Engineer: How does a small helical binder grip a surface that mixes long, charged side chains with exposed prolines and tyrosines? That is the problem posed by this site on small ribosomal subunit protein eS4, from TACK group archaea.

Target: MGHLKRLAAPPHLKISVKEAVFTVAPSPGPHPKYECIPLLLIVRDYLKYAERAEEAKKIIKQGKILVDGRPVKDYKFPVGLMDVISIPDTGENFRILPIYRRGLDLLEIPKEESGFKLGKIVRKMHVHGGHLQITLHDGRNIRFKEITDDVKSYKTKDTLKISVPSQTILGYLKLEEGKYGLLIKGPKQGLHGKIIEIRREVIYPAKPLVRLSTPKGEVVSLLDYVMVVGEEEPWIKLPTI

Starting 77-residue minibinder: QKKMSWIERYEYRQKYKRLMFDAFDYFERRHPEKADELYVIADQYFMELEQNEDLTEEELKEMFLKYLNRLIELVNQ

This is the structural model for those sequences.
Amino acid sequence: MGHLKRLAAPPHLKISVKEAVFTVAPSPGPHPKYECIPLLLIVRDYLKYAERAEEAKKIIKQGKILVDGRPVKDYKFPVGLMDVISIPDTGENFRILPIYRRGLDLLEIPKEESGFKLGKIVRKMHVHGGHLQITLHDGRNIRFKEITDDVKSYKTKDTLKISVPSQTILGYLKLEEGKYGLLIKGPKQGLHGKIIEIRREVIYPAKPLVRLSTPKGEVVSLLDYVMVVGEEEPWIKLPTI
Amino acid sequence: QKKMSWIERYEYRQKYKRLMFDAFDYFERRHPEKADELYVIADQYFMELEQNEDLTEEELKEMFLKYLNRLIELVNQ
Repeated sequence: MGHLKRLAAPPHLKISVKEAVFTVAPSPGPHPKYECIPLLLIVRDYLKYAERAEEAKKIIKQGKILVDGRPVKDYKFPVGLMDVISIPDTGENFRILPIYRRGLDLLEIPKEESGFKLGKIVRKMHVHGGHLQITLHDGRNIRFKEITDDVKSYKTKDTLKISVPSQTILGYLKLEEGKYGLLIKGPKQGLHGKIIEIRREVIYPAKPLVRLSTPKGEVVSLLDYVMVVGEEEPWIKLPTI
Repeated sequence: QKKMSWIERYEYRQKYKRLMFDAFDYFERRHPEKADELYVIADQYFMELEQNEDLTEEELKEMFLKYLNRLIELVNQ
């Protein structure tokens, strides 16, 4: 088995590989199709382990790329926000994060951070049998048979910390002032810092807002665009702004 | 009539997204007094892009230029 080697700086993302023509709307998980990076491009264009798509596909088919701790052999697999990419051959680990002025990109992370991910709660519903189900932004569903006080407290827009691949709940972050926030959508995505103000009470057509203290100064964004990623300090490595 | 692959559509979408990030940064730095209004226009571009699948390169270009022109008009007021 050969050593994976990065190529020099790539040409821009021009791709001549033809795939089957399709008209299917994006499926709900693991990620919305347009908020993700196909695994083929992760290998070829972001990590630069191959110059050509055919070589990147071979690397992927060999199971050399882990997503959230599991080998993925589908070169079309959508990799999105908070996903962990692990490359056992090189010992490298990455997390998919919004990079300020770039959009989603890979950030190299320590091995100690590769065993978990953060998920934004996007839905909470009662399901068959009186159980509670929580859906995370990446499409994961977590079902609770016993509805403890902790489970009752989970709200949409809050964040769960889960292990990967085992999917054990490791922690919970409530969206509130004083917490550490990351902007995951909008023109300011990628900026992060302490949440210093949340303005929920608004009169139509105004929308709820959030204010962050960041190294670039105070930033205001739509409340829906923030994800809590820590208490006073982030729970994950974040890009330097 | 040429049909674009899924990968080609991803590539063009990323190109225009990055151009909008660059345009917004350019105008915000030069016109900080209009930052809130510039933000709204740029955010509307990202929302419209997210809501529209299967756009051709020409459609992606047309959408980008629509919002770029709105940014330009705002700063020339």

Analyst: The structures here are predictions, and every binding outcome is computed from them, not measured. Each mutant of the binder is compared with the working design, the best so far.

Engineer: Is F24L/Y39F/Y45Q/E53P a help, a hindrance, or neither?

Analyst: A predicted hindrance. Binder Phe24 rests on target Pro187 and Lys188, whereas leucine only grazes that area. Phe39 loses tyrosine's hydrogen bond to target Ser221, Pro53 leaves target Tyr34, and position 45 stays out of contact. The binder shifts, and no single substitution can be blamed.

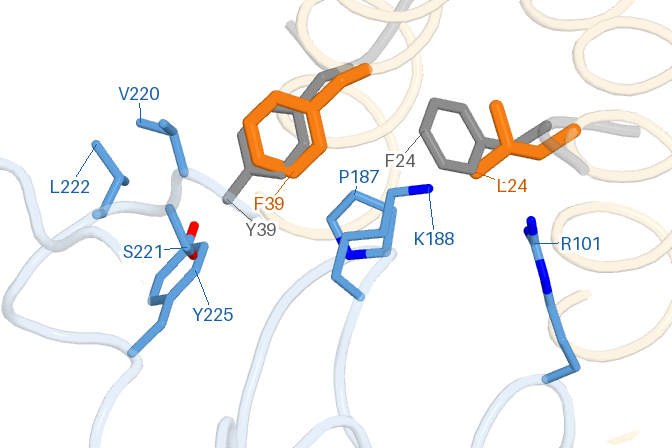
Y39F and F24L near target Pro187, Lys188 and Ser221, with old side chains gray, new ones orange and target residues blue. These views use one predicted model apiece and draw its polar contacts as dashes; some don't hold up in repeat predictions, and the text doesn't count them.

Engineer: Does E53Y leave binding intact?

Analyst: Yes, essentially untouched in the prediction. This loop position keeps touching target Tyr34 and adds hydrogen bonds to it and to target His31, without evident benefit.

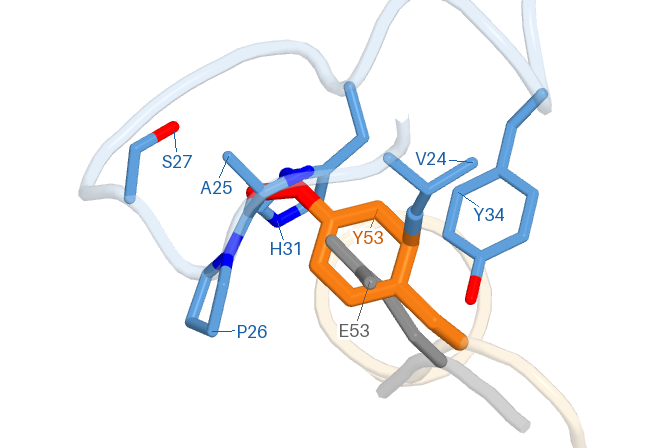
E53Y beside target His31 and Tyr34.

Engineer: Does E8L/F21T/E28W/F46L compromise recognition?

Analyst: Yes, severely, and no reliable complex is predicted. The mutant replaces binder Phe21 and Phe46, which both cover target Pro187, and Glu28, which pairs with target Lys188. Those combined losses may be responsible.

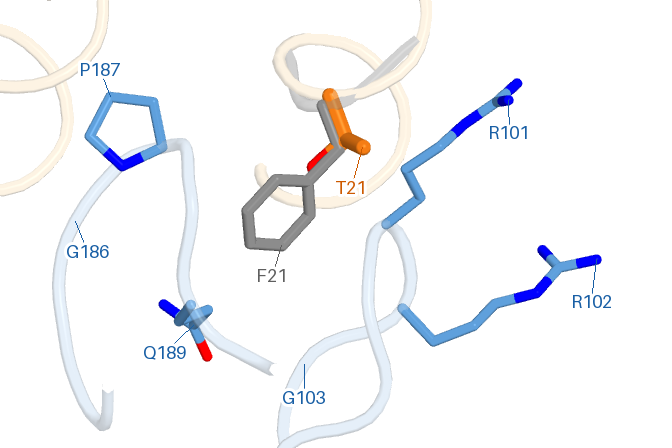
F21T laid onto the earlier pose, near target Arg101, Pro187 and Gln189.

Engineer: With R13K/D22A/Y39K/D43H, would binding suffer?

Analyst: Yes, predicted binding suffers greatly, with no credible placement. Binder Tyr39 and Asp43 normally flank target Pro187, hydrogen-bonding to target Ser221 and Tyr225 respectively. A lysine near target Lys188 could be repelled, though its effect is not isolated.

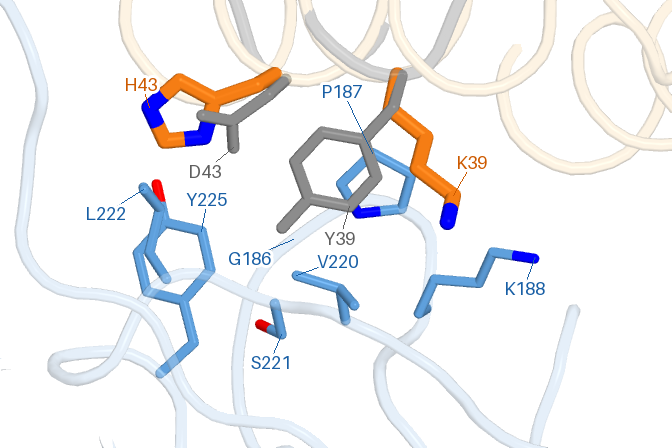
D43H and Y39K laid onto the earlier pose, near target Pro187, Lys188, Ser221 and Tyr225.

Engineer: How does W6Y/E28F/E50Q/E53Q compare with the working design?

Analyst: It falls far short in predicted affinity, and its position is unresolved. It shrinks the binder's ring on target Pro38 and removes the acids paired with target Lys188 and Lys185, any of which could matter.

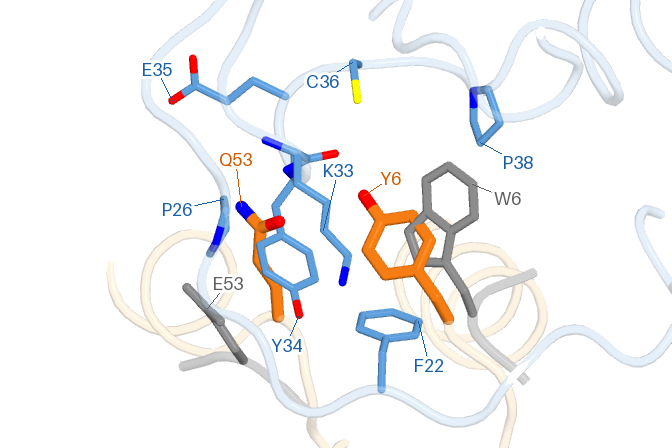
W6Y and E53Q laid onto the earlier pose, near target Lys33, Tyr34 and Pro38.

Engineer: Might F46E bind more poorly?

Analyst: Yes, poorer binding is expected. Binder Phe46, on the second helix, lies against target Gly186 and Pro187. Glutamate touches target Lys185 and hydrogen-bonds to the Gly186 backbone, but leaves the proline as the binder moves. Nonpolar cover there seems worth more than the polar bond.

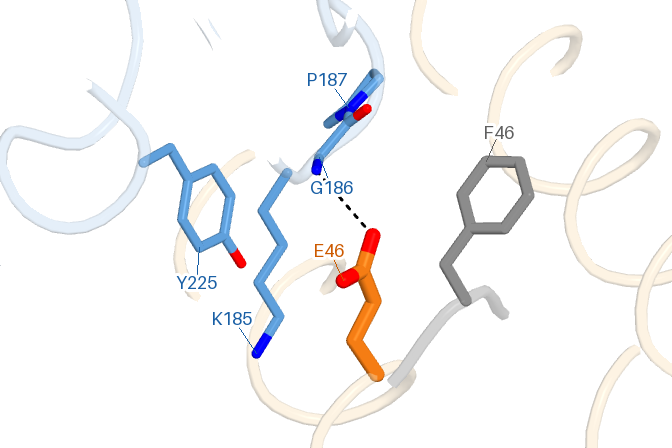
F46E beside target Lys185, Gly186 and Pro187.

Engineer: What is the verdict on K15F/A23V/M47E/M63L?

Analyst: Neither help nor hindrance, as modelled. Binder positions 15, 23 and 63 make no lasting target contact. Glu47 gains a hydrogen bond to target Tyr225, while the shifted binder loses packing on target Tyr34.

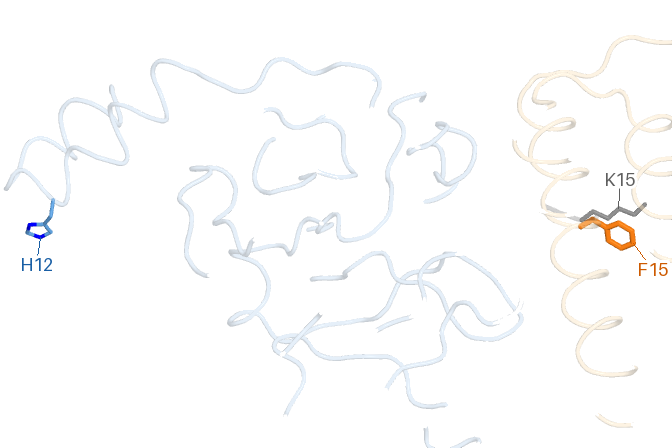
K15F with target His12 nearby.

Engineer: Does binding survive R13D?

Analyst: Yes, it is predicted to stay about level. Binder Arg13 leans on target Tyr34, which aspartate only brushes. Tolerance of a charge reversal suggests this contact contributes little.

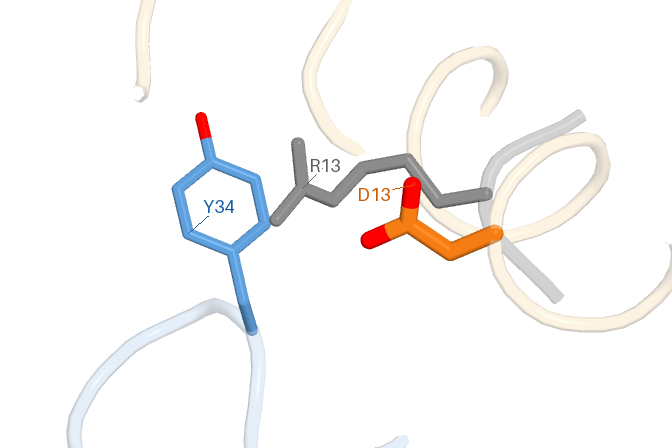
R13D beside target Tyr34.

Engineer: Does E11A/R13S/K15T/D25Y weaken recognition?

Analyst: No, computed recognition is about the same. Binder Asp25 forms a salt bridge with target Arg101. Tyrosine instead lies against target Tyr100, Arg101 and Lys188 and hydrogen-bonds to the Pro187 backbone, possibly an even trade. The other new side chains make little or no contact.

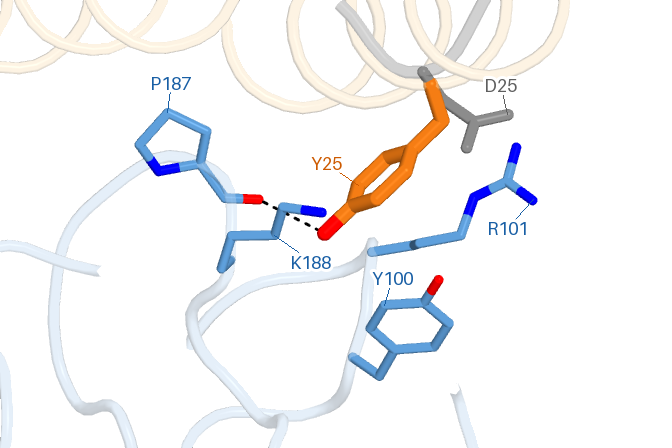
D25Y among target Tyr100, Arg101, Pro187 and Lys188.

Engineer: If F24E were made, would binding suffer?

Analyst: Yes, heavily, by prediction. Glutamate forms salt bridges with target Arg101 and Lys188, but the ring's packing on Pro187 and Lys188 disappears and the binder shifts. Exposed charge pairs compete with water, and apparently cannot replace that nonpolar contact.

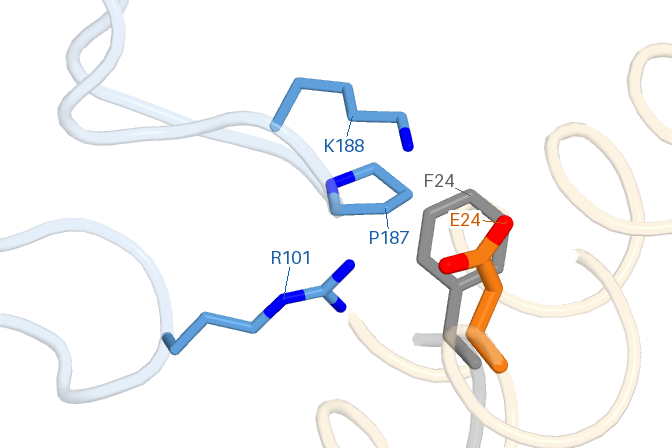
F24E near target Arg101, Pro187 and Lys188.

Engineer: Where does D36E stand against the working design?

Analyst: It outperforms it in predicted affinity and becomes the working design. Neither acid at this second-helix position steadily touches the target, so contacts do not explain the gain. The pose shifts, and glutamate's greater preference for helices may play a part.

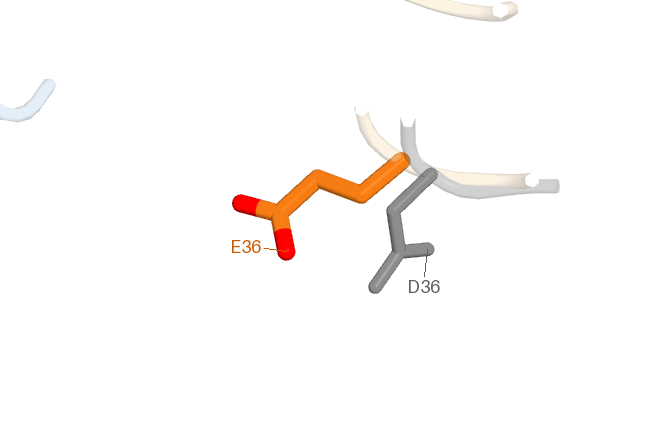
D36E, with no target residue close enough to draw.

Engineer: Might E11Y/R13W/K15Q/F21K bind less well?

Analyst: Yes, far poorer binding is expected, with no dependable pose. Binder Glu11, now paired with target Arg44, loses its charge. Lysine replaces Phe21 beside target Arg101 and Arg102, where repulsion is plausible but unproven.

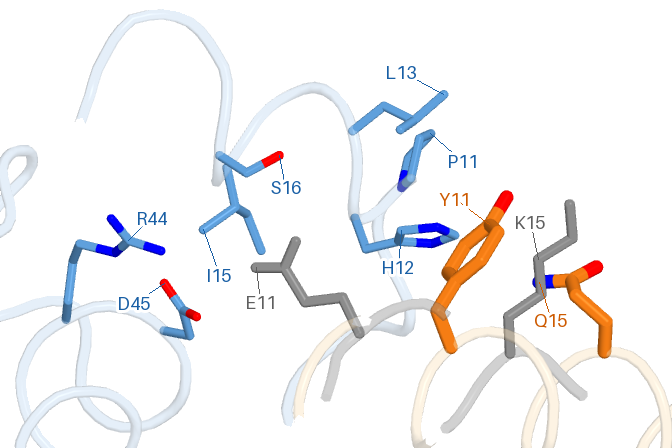
E11Y and K15Q laid onto the earlier pose, near target Ile15, Arg44 and Asp45.

Engineer: Does M4H/R13Q/D43E/E50T help or hinder?

Analyst: It is a large predicted hindrance. Binder Glu43 keeps aspartate's contacts with target Pro187 and Tyr225, Gln13 touches target Tyr34, and His4 remains out of contact. Thr50 forfeits the salt bridge to target Lys185, and binder Tyr10 loses its hydrogen bond to target Tyr46 as the pose moves. Either loss could contribute.

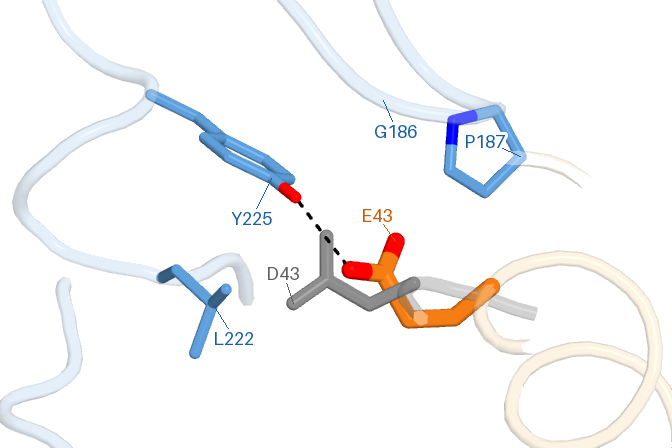
D43E beside target Pro187 and Tyr225.

Engineer: Does M4E/F21L/A23V/Y39F preserve binding?

Analyst: Yes, and predicted binding improves, so this becomes the working design. Binder Glu4 reaches target Lys57, where methionine had no partner. Leu21 retains packing on target Arg101, Pro187 and Gln189, while Val23 has no steady contact. Phe39 gives up hydrogen bonds to target Ser221 and Leu222 but packs against both. Binder Arg18 and Asp25 also gain hydrogen bonds. The credit belongs to the set.

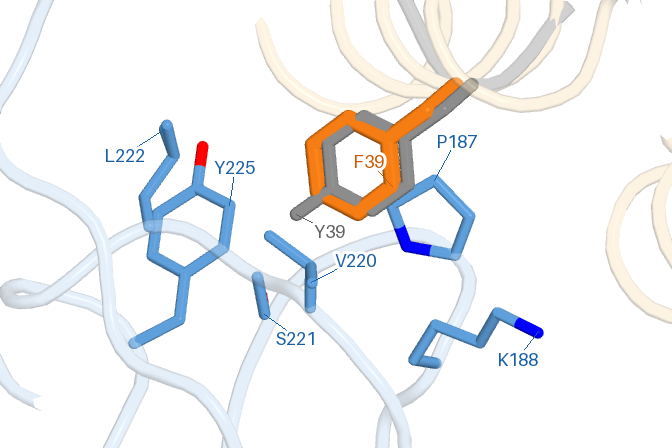
Y39F among target Pro187, Lys188, Ser221 and Leu222.

Engineer: Does F46Y compromise recognition?

Analyst: Yes, predicted recognition is badly compromised. The ring still lies on target Gly186 and Pro187, although binder Asp43 loses its packing on that proline. The contacts hardly explain so large a drop. Together with F46E, it suggests this spot tolerates polar groups poorly.

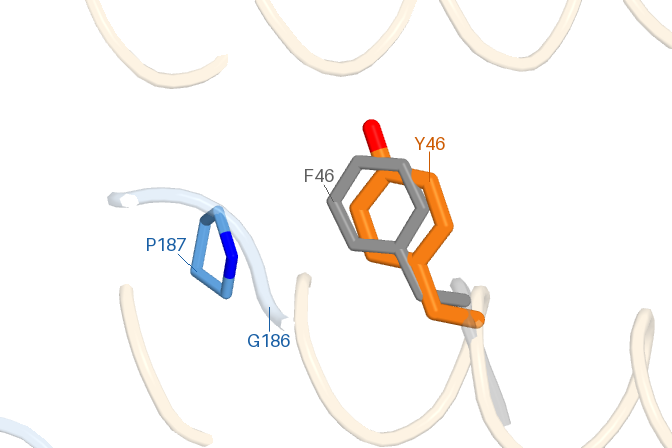
F46Y against target Gly186 and Pro187.

Engineer: Would I7V/K17F/D22L/D25E cost any binding?

Analyst: No, the prediction holds steady. Binder positions 22 and 25 lose their salt bridges to target Arg101, but both pack against it. Phe17 gains contact with target Gln189, and position 7 stays marginal. New packing may offset the lost charge pairs.

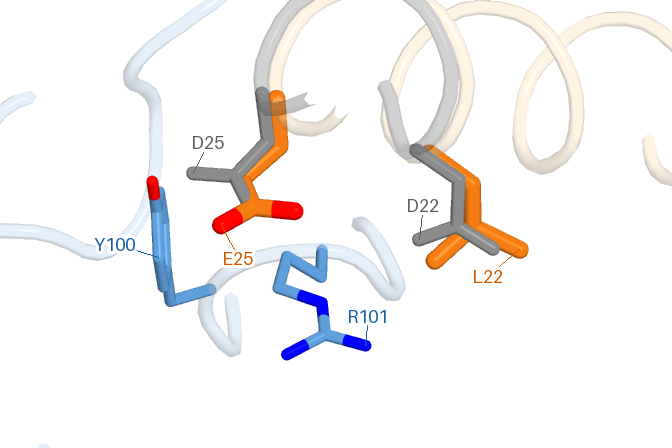
D25E and D22L near target Tyr100 and Arg101.

Engineer: How does I7M/E28K/F39H/F46Y compare in affinity?

Analyst: It is predicted to fall far short, with no trustworthy complex. It includes F46Y, already damaging alone, turns the binder's partner for target Lys188 positive, and puts a more polar ring beside target Pro187. Their separate costs are unknown.

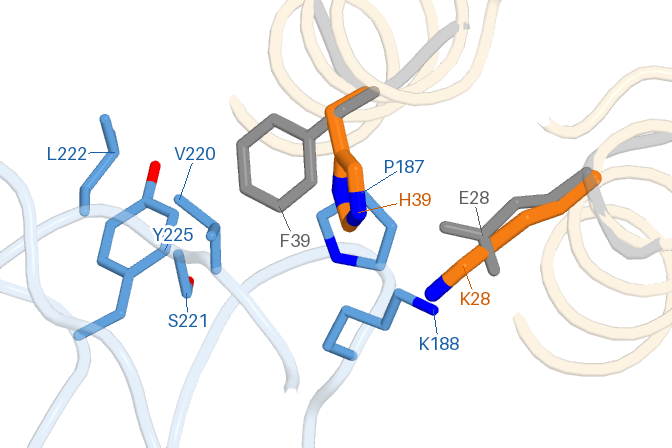
F39H and E28K laid onto the earlier pose, near target Pro187, Lys188 and Leu222.

Engineer: Which design comes out best overall?

Analyst: The one carrying D36E plus M4E/F21L/A23V/Y39F. It is predicted to bind better than the starting design, with a confidently modelled interface.

Final sequence: QKKESWIERYEYRQKYKRLMLDVFDYFERRHPEKAEELFVIADQYFMELEQNEDLTEEELKEMFLKYLNRLIELVNQ

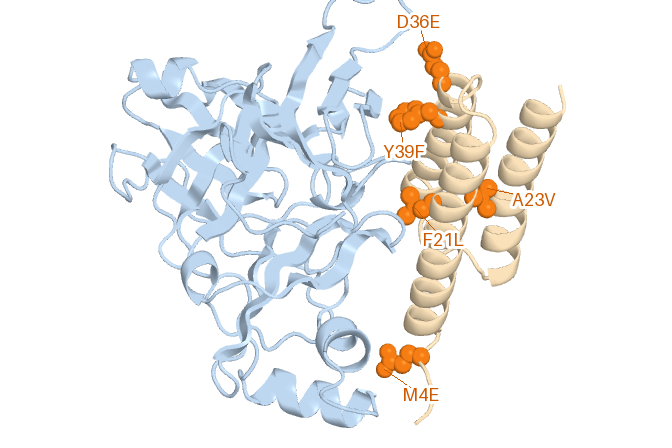
The final complex, with the target pale blue, the binder pale orange and side chains that differ from the start as orange spheres.

Engineer: What does this target want from a binder?

Analyst: The predictions favor a nonpolar cradle around target Pro187, built from binder Leu21, Phe24, Phe39, Ala42 and Phe46, with Asp43 hydrogen-bonding to target Tyr225 alongside. The phenylalanines at 24 and 46 have the clearest support from single substitutions. Binder Trp6 and Tyr10 cover a second patch around target Pro38, though neither is tested alone.

Around these patches, the favored design pairs binder Glu4, Glu11, Glu28 and Glu50 with target Lys57, Arg44, Lys188 and Lys185 respectively. Every mutant replacing Glu28 or Glu50 fares much worse, always alongside other substitutions. Glutamate is preferred to aspartate at binder position 36, while positions 13, 22, 25 and 53 appear more forgiving.

The predictions argue against trading the rings at 24 and 46 for acids, adding a hydroxyl at 46 and, less certainly, placing lysine at 21, 28 or 39, near the target's own positive charges.